# Interface edits in a minibinder against a RelE/ParE family toxin

The target was a type II toxin-antitoxin system RelE/ParE family toxin from Actinomycetes.

Target sequence: MSDAAWPARLSPKALGVLDALPEPVRETLRDVLDIASRDPWSFPAFDRRDPEGEDVRSAAIGHLTAVYWINRAAARLHVIDIVWLG

Starting minibinder sequence: ETVEELFSKLKKATKLTSKLKIYGKILKIFLEEKDSEKKREIKKEVKEFIREEKDYWREVFEMFLEDMN

The predicted pose of the binder on its target:
Amino acid sequence: MSDAAWPARLSPKALGVLDALPEPVRETLRDVLDIASRDPWSFPAFDRRDPEGEDVRSAAIGHLTAVYWINRAAARLHVIDIVWLG
Amino acid sequence: ETVEELFSKLKKATKLTSKLKIYGKILKIFLEEKDSEKKREIKKEVKEFIREEKDYWREVFEMFLEDMN
């Protein structure tokens, strides 16, 4: 396991969703992103059937889903979407 | 594979995952490039690609330019 975390960076769209989340859900998102930052491939691929999609992951807990891209060149996660279905 | 070939592939790609994979390769070349004139040209071509992208993904790709600062 790498000692280095992969900092997560939210897109403007994802930041907008974050700002609208209820506080408990926002805490859950923070926990999910902490896990992803330490082990980016621990969550399932966004599209398991896509042979080019290994580095796009979908982290879902309950009705909350975060979709992020693992940017290997920059050693960073890019959160491209957050979906909350109440 | 040359940066010119990667940009050609990037323009032809239709899936987000394909675009991201190609973009990651371009970013790696950019970060490893020592010649500031060549880095500036790569960044310019990325900006042109983003300008042509559809609105719903453009914000995502614009975020990637910050990796080139």
């Amino acid at each position: 396991m790498s000692d280095a975390a992969w900092p997560a960076r939210l897109s403007p769209k994802a930041l907008g969703v974050l700002d609208a989340l209820p506080e408990p859900v926002r805490e859950t998102l923070r926990d999910v992103l902490d896990i992803a930052s330490r082990d980016p491939w621990s969550f399932p691929a966004f599209d398991r059937r896509d042979p080019e999609g290994e580095d796009v992951r979908s982290a879902a807990i309950g009705h909350l889903t975060a979709v992020y891209w693992i940017n290997r060149a920059a050693a960073r996660l890019h959160v491209i979407d957050i979906v909350w279905l109440g | 594979e040359t940066v010119e070939e990667l940009f050609s592939k990037l323009k032809k790609a239709t899936k987000l995952t394909s675009k991201l994979k190609i973009y990651g390769k371009i970013l790696k070349i950019f970060l490893e490039e020592k010649d500031s004139e060549k880095k500036r040209e790569i960044k310019k071509e990325v900006k042109e690609f983003i300008r042509e992208e559809k609105d719903y993904w453009r914000e995502v790709f614009e975020m990637f330019l910050e990796d080139m600062n």

All structures and effects on binding were computed predictions, not measurements.

## The binder helices and their flanking contacts

The first mutant, L16V+D67Q, was predicted to bind far more weakly than the starting design, which remained the running best. Binder D67 had formed salt bridges with target R9 and R76 and hydrogen bonds with N71 and H78, whereas binder L16 only grazed target I80. Removing a negative charge beside arginines was the likelier cause, although the mutant could not be placed reliably on the target.

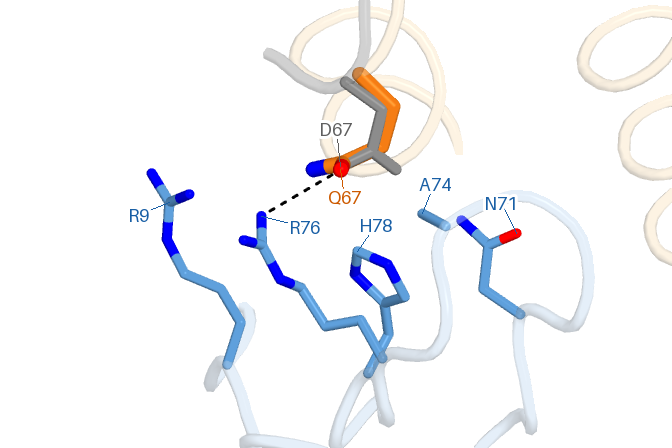
D67Q near target R9, N71, R76 and H78, with the old side chain gray, the new one orange and target residues blue. These views use one predicted model apiece and draw its polar contacts as dashes; the text goes by what most predictions agree on, which may be fewer bonds.

T17S+E62I was expected to enhance affinity greatly and became the running best. The smaller serine kept the hydrogen bond to target D50 but packed against E52 instead of D50, G53 and V56. Binder position 62 made no lasting contact before or after. Nearby, binder E59 gained a hydrogen bond to the target K13 backbone, and binder M63 reached target L10. Neither edit could be credited alone.

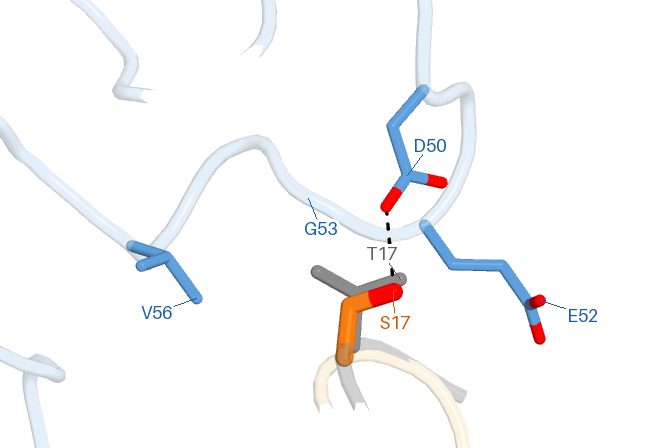
T17S beside target D50, E52, G53 and V56.

With K15F+E59Q, predicted binding was much weaker than for the running best. Phenylalanine gave up the lysine's salt bridges to target D50 and E52 and found no steady partner. Glutamine only skimmed target S11, P12 and K13, losing the glutamate's backbone hydrogen bond. Separate patches had loosened together, leaving the share of each edit unclear.

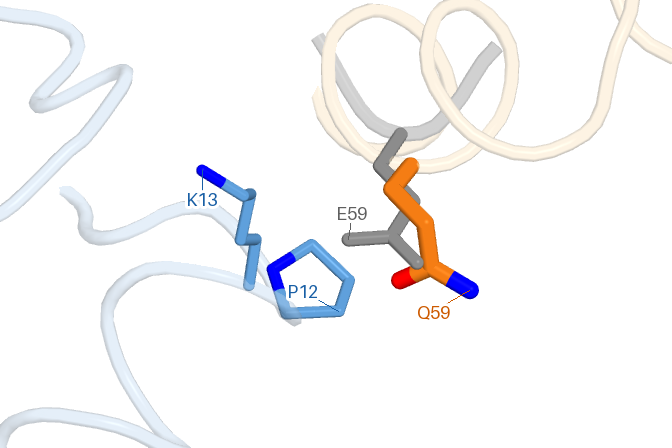
E59Q beside target P12 and K13.

L27M+E59D was predicted to destabilize the complex. Methionine rested against target A73, as leucine had. Aspartate kept contact with target P12 but lost the hydrogen bond to the K13 backbone, suggesting that a side chain one carbon shorter could not span the gap despite having the same charge.

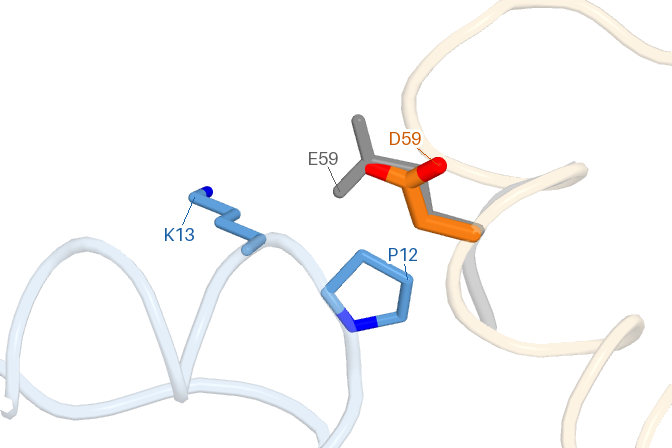
E59D beside target P12 and K13.

## Binder helix 2, target W69 and the acidic loop

L20I+G24W was predicted to be strongly deleterious, and no dependable bound structure emerged. Binder L20 had packed against target W69, while binder G24 lay just within reach of target W69 and A73. Tryptophan may have overfilled the space beside the glycine, and isoleucine, which branches nearer the backbone than leucine, may have fitted poorly.

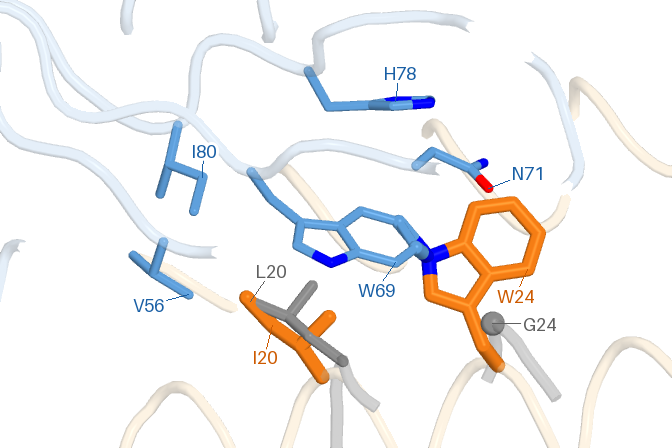
L20I+G24W near target V56, W69, N71 and H78.

For K15Q+L16A, a large reduction in affinity was expected. Glutamine replaced the salt bridges to target D50 and E52 with a glancing contact at D50, and alanine lost the leucine's light touch on target I80. Binder Y56 and W57 now met I80, while binder F64 left target H78. Shortening the leucine may therefore have disturbed packing beyond its own position.

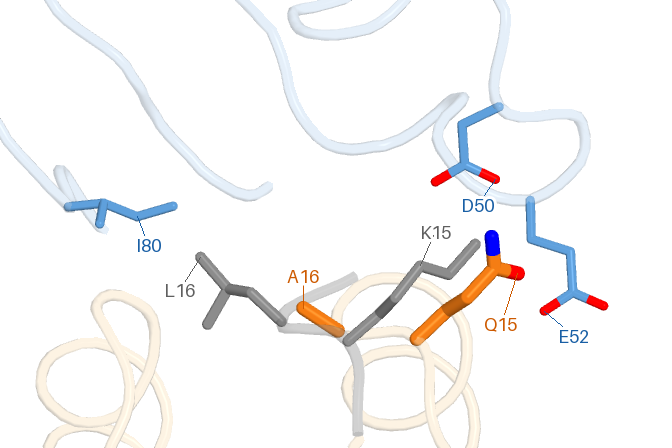
K15Q+L16A near target D50, E52 and I80.

S17L+L27Q gave far weaker predicted binding. Leucine lacked the hydroxyl that had bonded to target D50, and glutamine put a polar amide where binder L27 had covered the methyl group of target A73. Either mismatch could have mattered, but the modelled complex was too uncertain to reveal the new contacts.

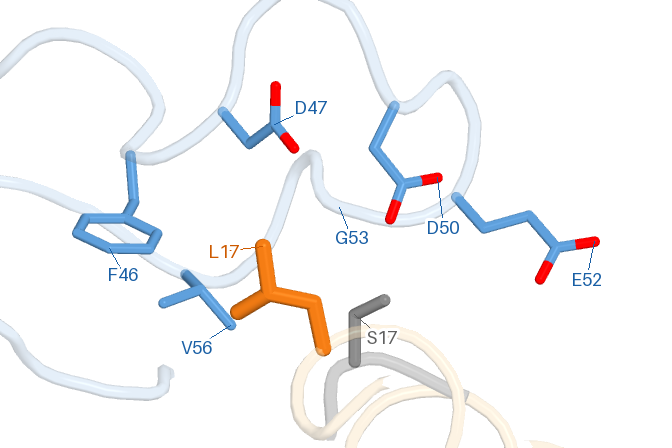
S17L near target D47, D50, E52 and G53.

S17T+L20A was predicted to destabilize the complex severely. Threonine preserved the hydrogen bond to target D50 and packed against G53 and V56, but binder K15 and S18 lost their polar links to target E52. Alanine still touched target W69, though with much less nonpolar surface than leucine. Poorer coverage of that aromatic ring was a plausible cost.

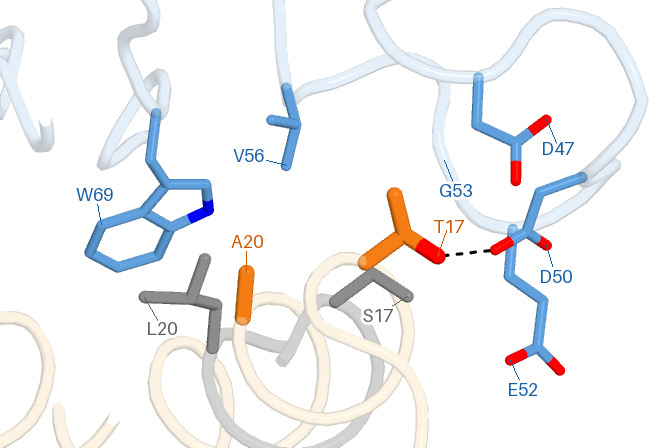
S17T+L20A near target D50, G53, V56 and W69.

## Binder helix 4 and the target surface around R9

E59I+E66W was expected to reduce affinity. Isoleucine lay against target P12 and K13, but its side chain could not form a hydrogen bond. Tryptophan contacted target R9 and P12 at the expense of the salt bridge to R9, and binder M63 slipped off target R9 and L10. Nonpolar bulk apparently made a poor substitute for these polar interactions.

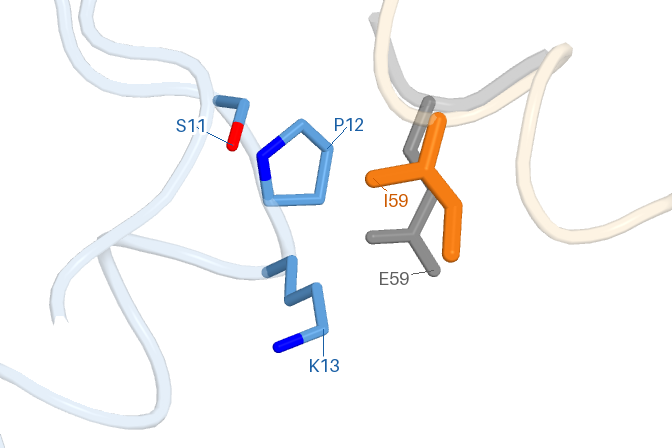
E59I beside target S11, P12 and K13.

The mutant M63L+F64Y was predicted to be deleterious. Methionine had stretched across target R9, L10, S11 and H78, whereas leucine reached only R9 and H78. Tyrosine kept the phenylalanine's contact with target W69 but lost H78. These chemically conservative edits suggested that shape mattered around the histidine.

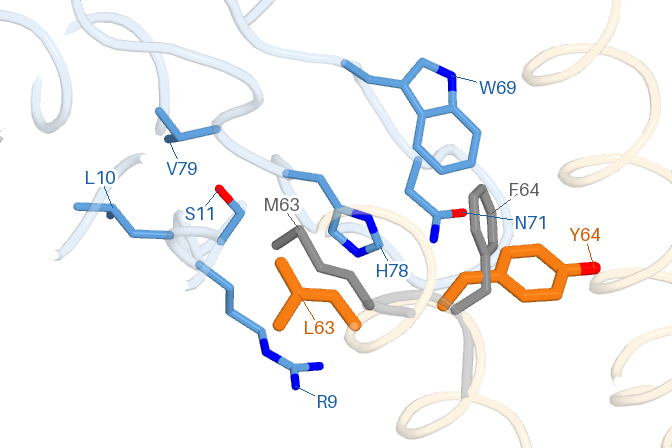
M63L+F64Y near target R9, L10, S11, W69 and H78.

## The target's acidic loop and strand surface

K15T+K28H was predicted to be roughly neutral, and the running best was retained. Histidine, like the lysine before it, only brushed target A73. Threonine lost the salt bridges to target D50 and E52, and binder S18 lost its hydrogen bond to E52. A new hydrogen bond from binder Y56 to the target I80 backbone may have compensated, or the salt bridges may have contributed little.

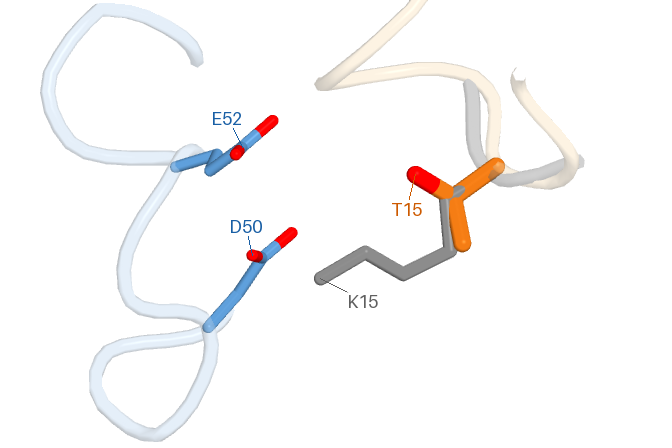
K15T beside target D50 and E52.

With S17Y+E66W, expected affinity fell sharply. Tyrosine spread over target D47, D50, G53 and V56 without the hydrogen bond to D50, and binder K15 lost its salt bridges. Tryptophan traded the salt bridge to target R9 for a backbone hydrogen bond and packing against R9 and P12. The large rings touched more of the target but probably disrupted better-matched polar contacts.

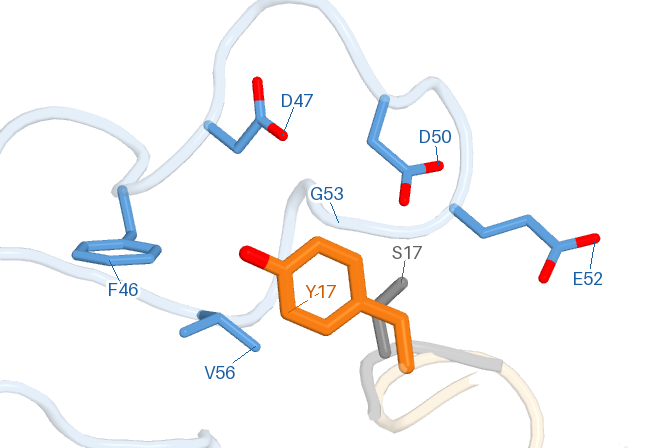
S17Y near target D47, D50, G53 and V56.

S17Q+M63K was predicted to be highly deleterious. Glutamine met target G53 and V56 but did not bond to D50, so polarity alone did not reproduce serine's role. Lysine scarcely reached target R9 and L10 and lost S11 and H78, perhaps because its positive charge was repelled by R9. Binder E59 also lost its hydrogen bond to target K13.

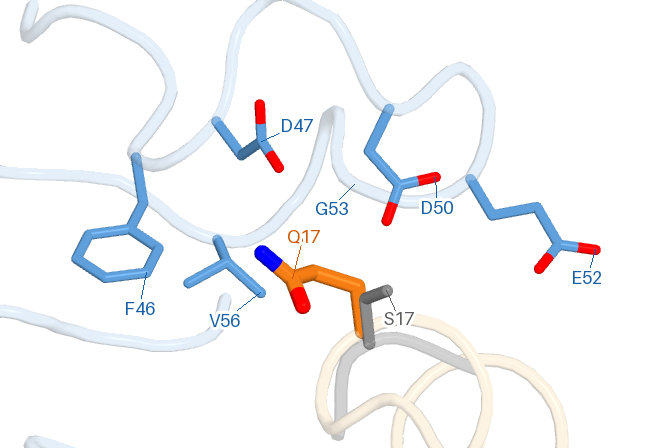
S17Q near target D50, E52, G53 and V56.

For L20W+V60I, predicted binding was much weaker. Isoleucine packed against target I80, as valine had. Tryptophan retained target W69 and extended to H78, while binder F64 lost its own contact with H78. The indole may have displaced a well-seated neighbor, although the extra bulk at binder position 60 could also have contributed.

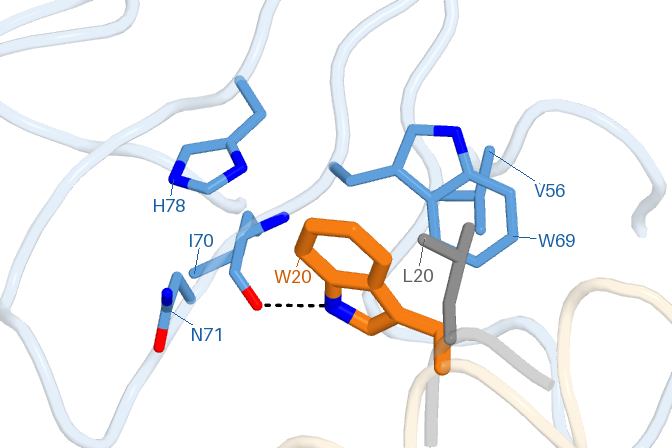
L20W near target V56, W69, N71 and H78.

S17M+K28R was predicted to destabilize the complex greatly, leaving the binder without a reliable placement. Arginine conserved the charge at a position that had hardly touched target A73. The more likely culprit was methionine, which replaced a compact hydrogen-bonding partner for target D50 with a long nonpolar chain.

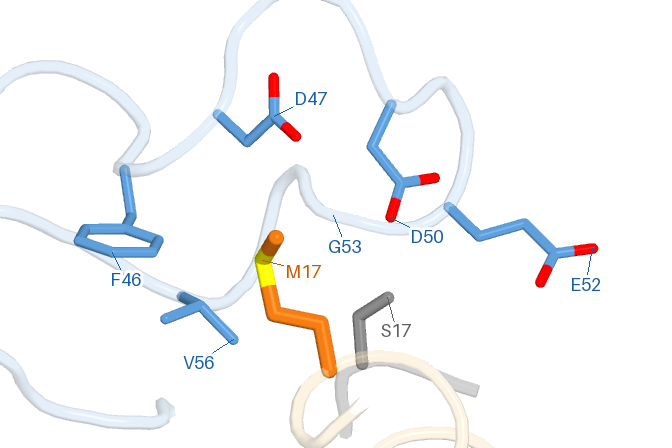
S17M near target F46, D50, E52 and V56.

M63D+D67E lowered the expected affinity. Aspartate gained a salt bridge to target R9 but surrendered the methionine's packing on L10, S11 and H78. The longer glutamate kept the salt bridge to target R76 and touched A74, yet lost the hydrogen bonds to N71 and H78. Complementary charge seemed insufficient to offset the poorer fit.

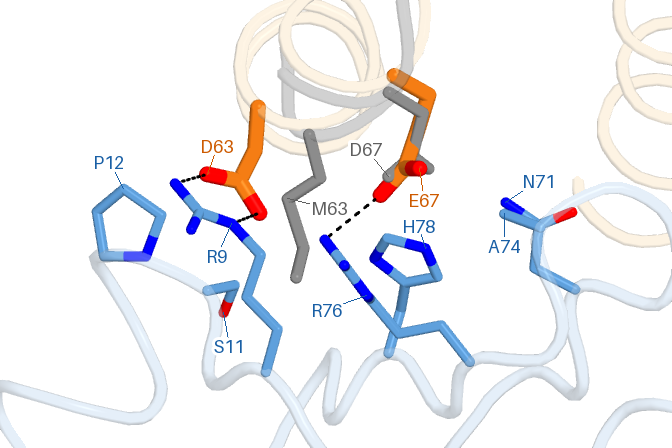
M63D+D67E near target R9, N71, R76 and H78.

With S17T+E59Q, predicted binding was stronger, and this mutant became the running best. Threonine held the hydrogen bond to target D50 while packing against D50, E52 and G53. Glutamine kept the contact with target P12 and the bond to the K13 backbone, adding packing on K13 and a hydrogen bond to S11. Its amide, both donor and acceptor, plausibly suited this polar patch. Each edit had appeared earlier in a mutant predicted to be strongly deleterious, which cast suspicion on their former partners, L20A and K15F.

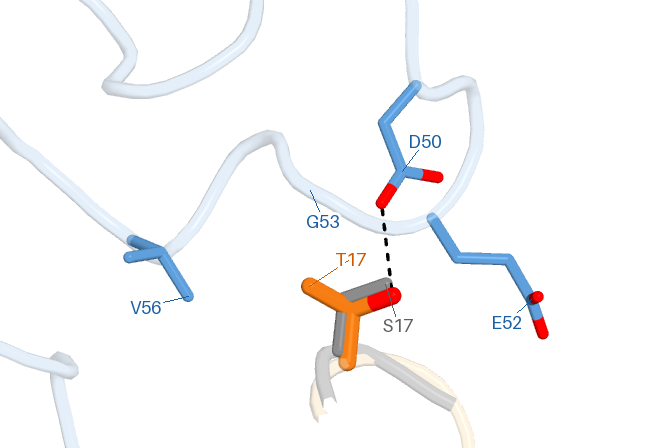
S17T beside target D50, E52, G53 and V56.

K15F+M63N was expected to reduce affinity greatly relative to the new running best. Phenylalanine again made no stable contact in place of the salt bridges. Asparagine touched target R9 and hydrogen-bonded to the L10 backbone but left S11 and H78, and binder Q59 disengaged from target S11 and P12. The new bond apparently could not repay these losses.

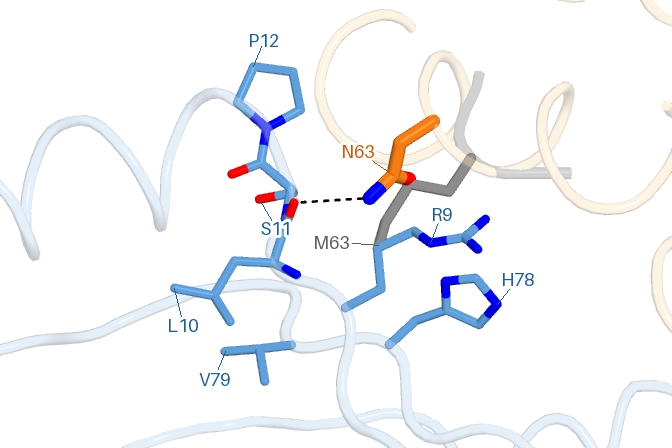
M63N near target R9, L10, S11 and H78.

K15F+M63F was predicted to destabilize the complex severely. Binder F15 remained unengaged, while binder F63 lay against target S11, P12 and H78, abandoning R9 and L10. Binder Q59 again lost target S11 and P12. A rigid ring may have followed this surface less well than flexible methionine, but its effect could not be separated from that of K15F.

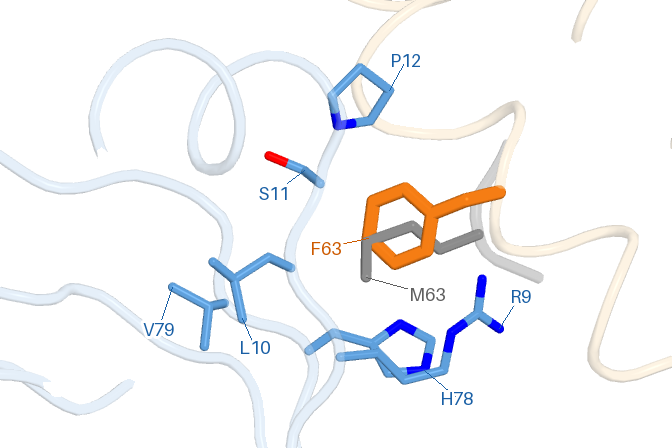
M63F near target R9, S11, P12 and H78.

## The interface as a whole

The best design overall came from the S17T+E59Q mutant. Because binder position 17 had returned to threonine, it differed from the start only by E59Q+E62I, yet its predicted binding was far stronger. Direct contacts did not explain any contribution from binder I62.

Final sequence: ETVEELFSKLKKATKLTSKLKIYGKILKIFLEEKDSEKKREIKKEVKEFIREEKDYWRQVFIMFLEDMN

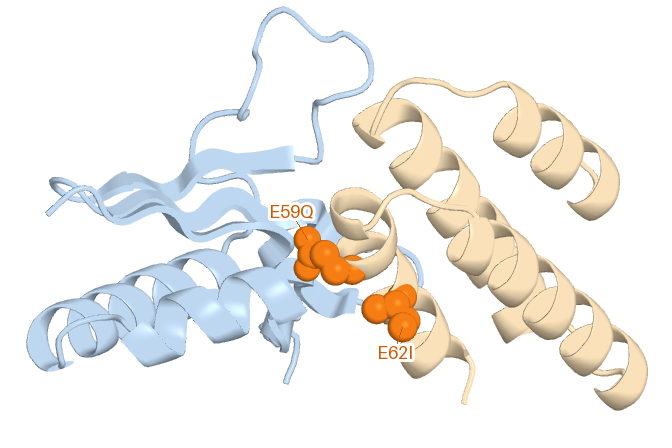
The final complex, with the target pale blue, the binder pale orange and the side chains of E59Q+E62I as orange spheres.

Along binder helix 2, the predictions favored a small hydroxyl-bearing residue, threonine or serine, at position 17 to bond with target D50. They favored leucine at binder position 20 against target W69, with binder L27 and L31 covering target A73. Binder K15 and S18 complemented the acidic loop at target D50 and E52, although the lysine was replaceable in one mutant.

Along helix 4, the favored design used glutamine at position 59 for target S11 through K13, valine at 60 for target I80, methionine at 63 for target R9 through S11 and H78, and phenylalanine at 64 for target W69 and H78. The acidic binder residues E66 and D67 paired with target R9, and D67 also engaged target N71, R76 and H78.

Since the edits came in pairs, these preferences remained inferences. The predictions argued against long or bulky side chains at binder position 17, phenylalanine at 15, resizing L20, adding bulk at 24, replacing M63 and neutralizing the acids at 66 and 67. They generally favored side chains that fitted while preserving their neighbors' contacts over those that merely reached more of the target.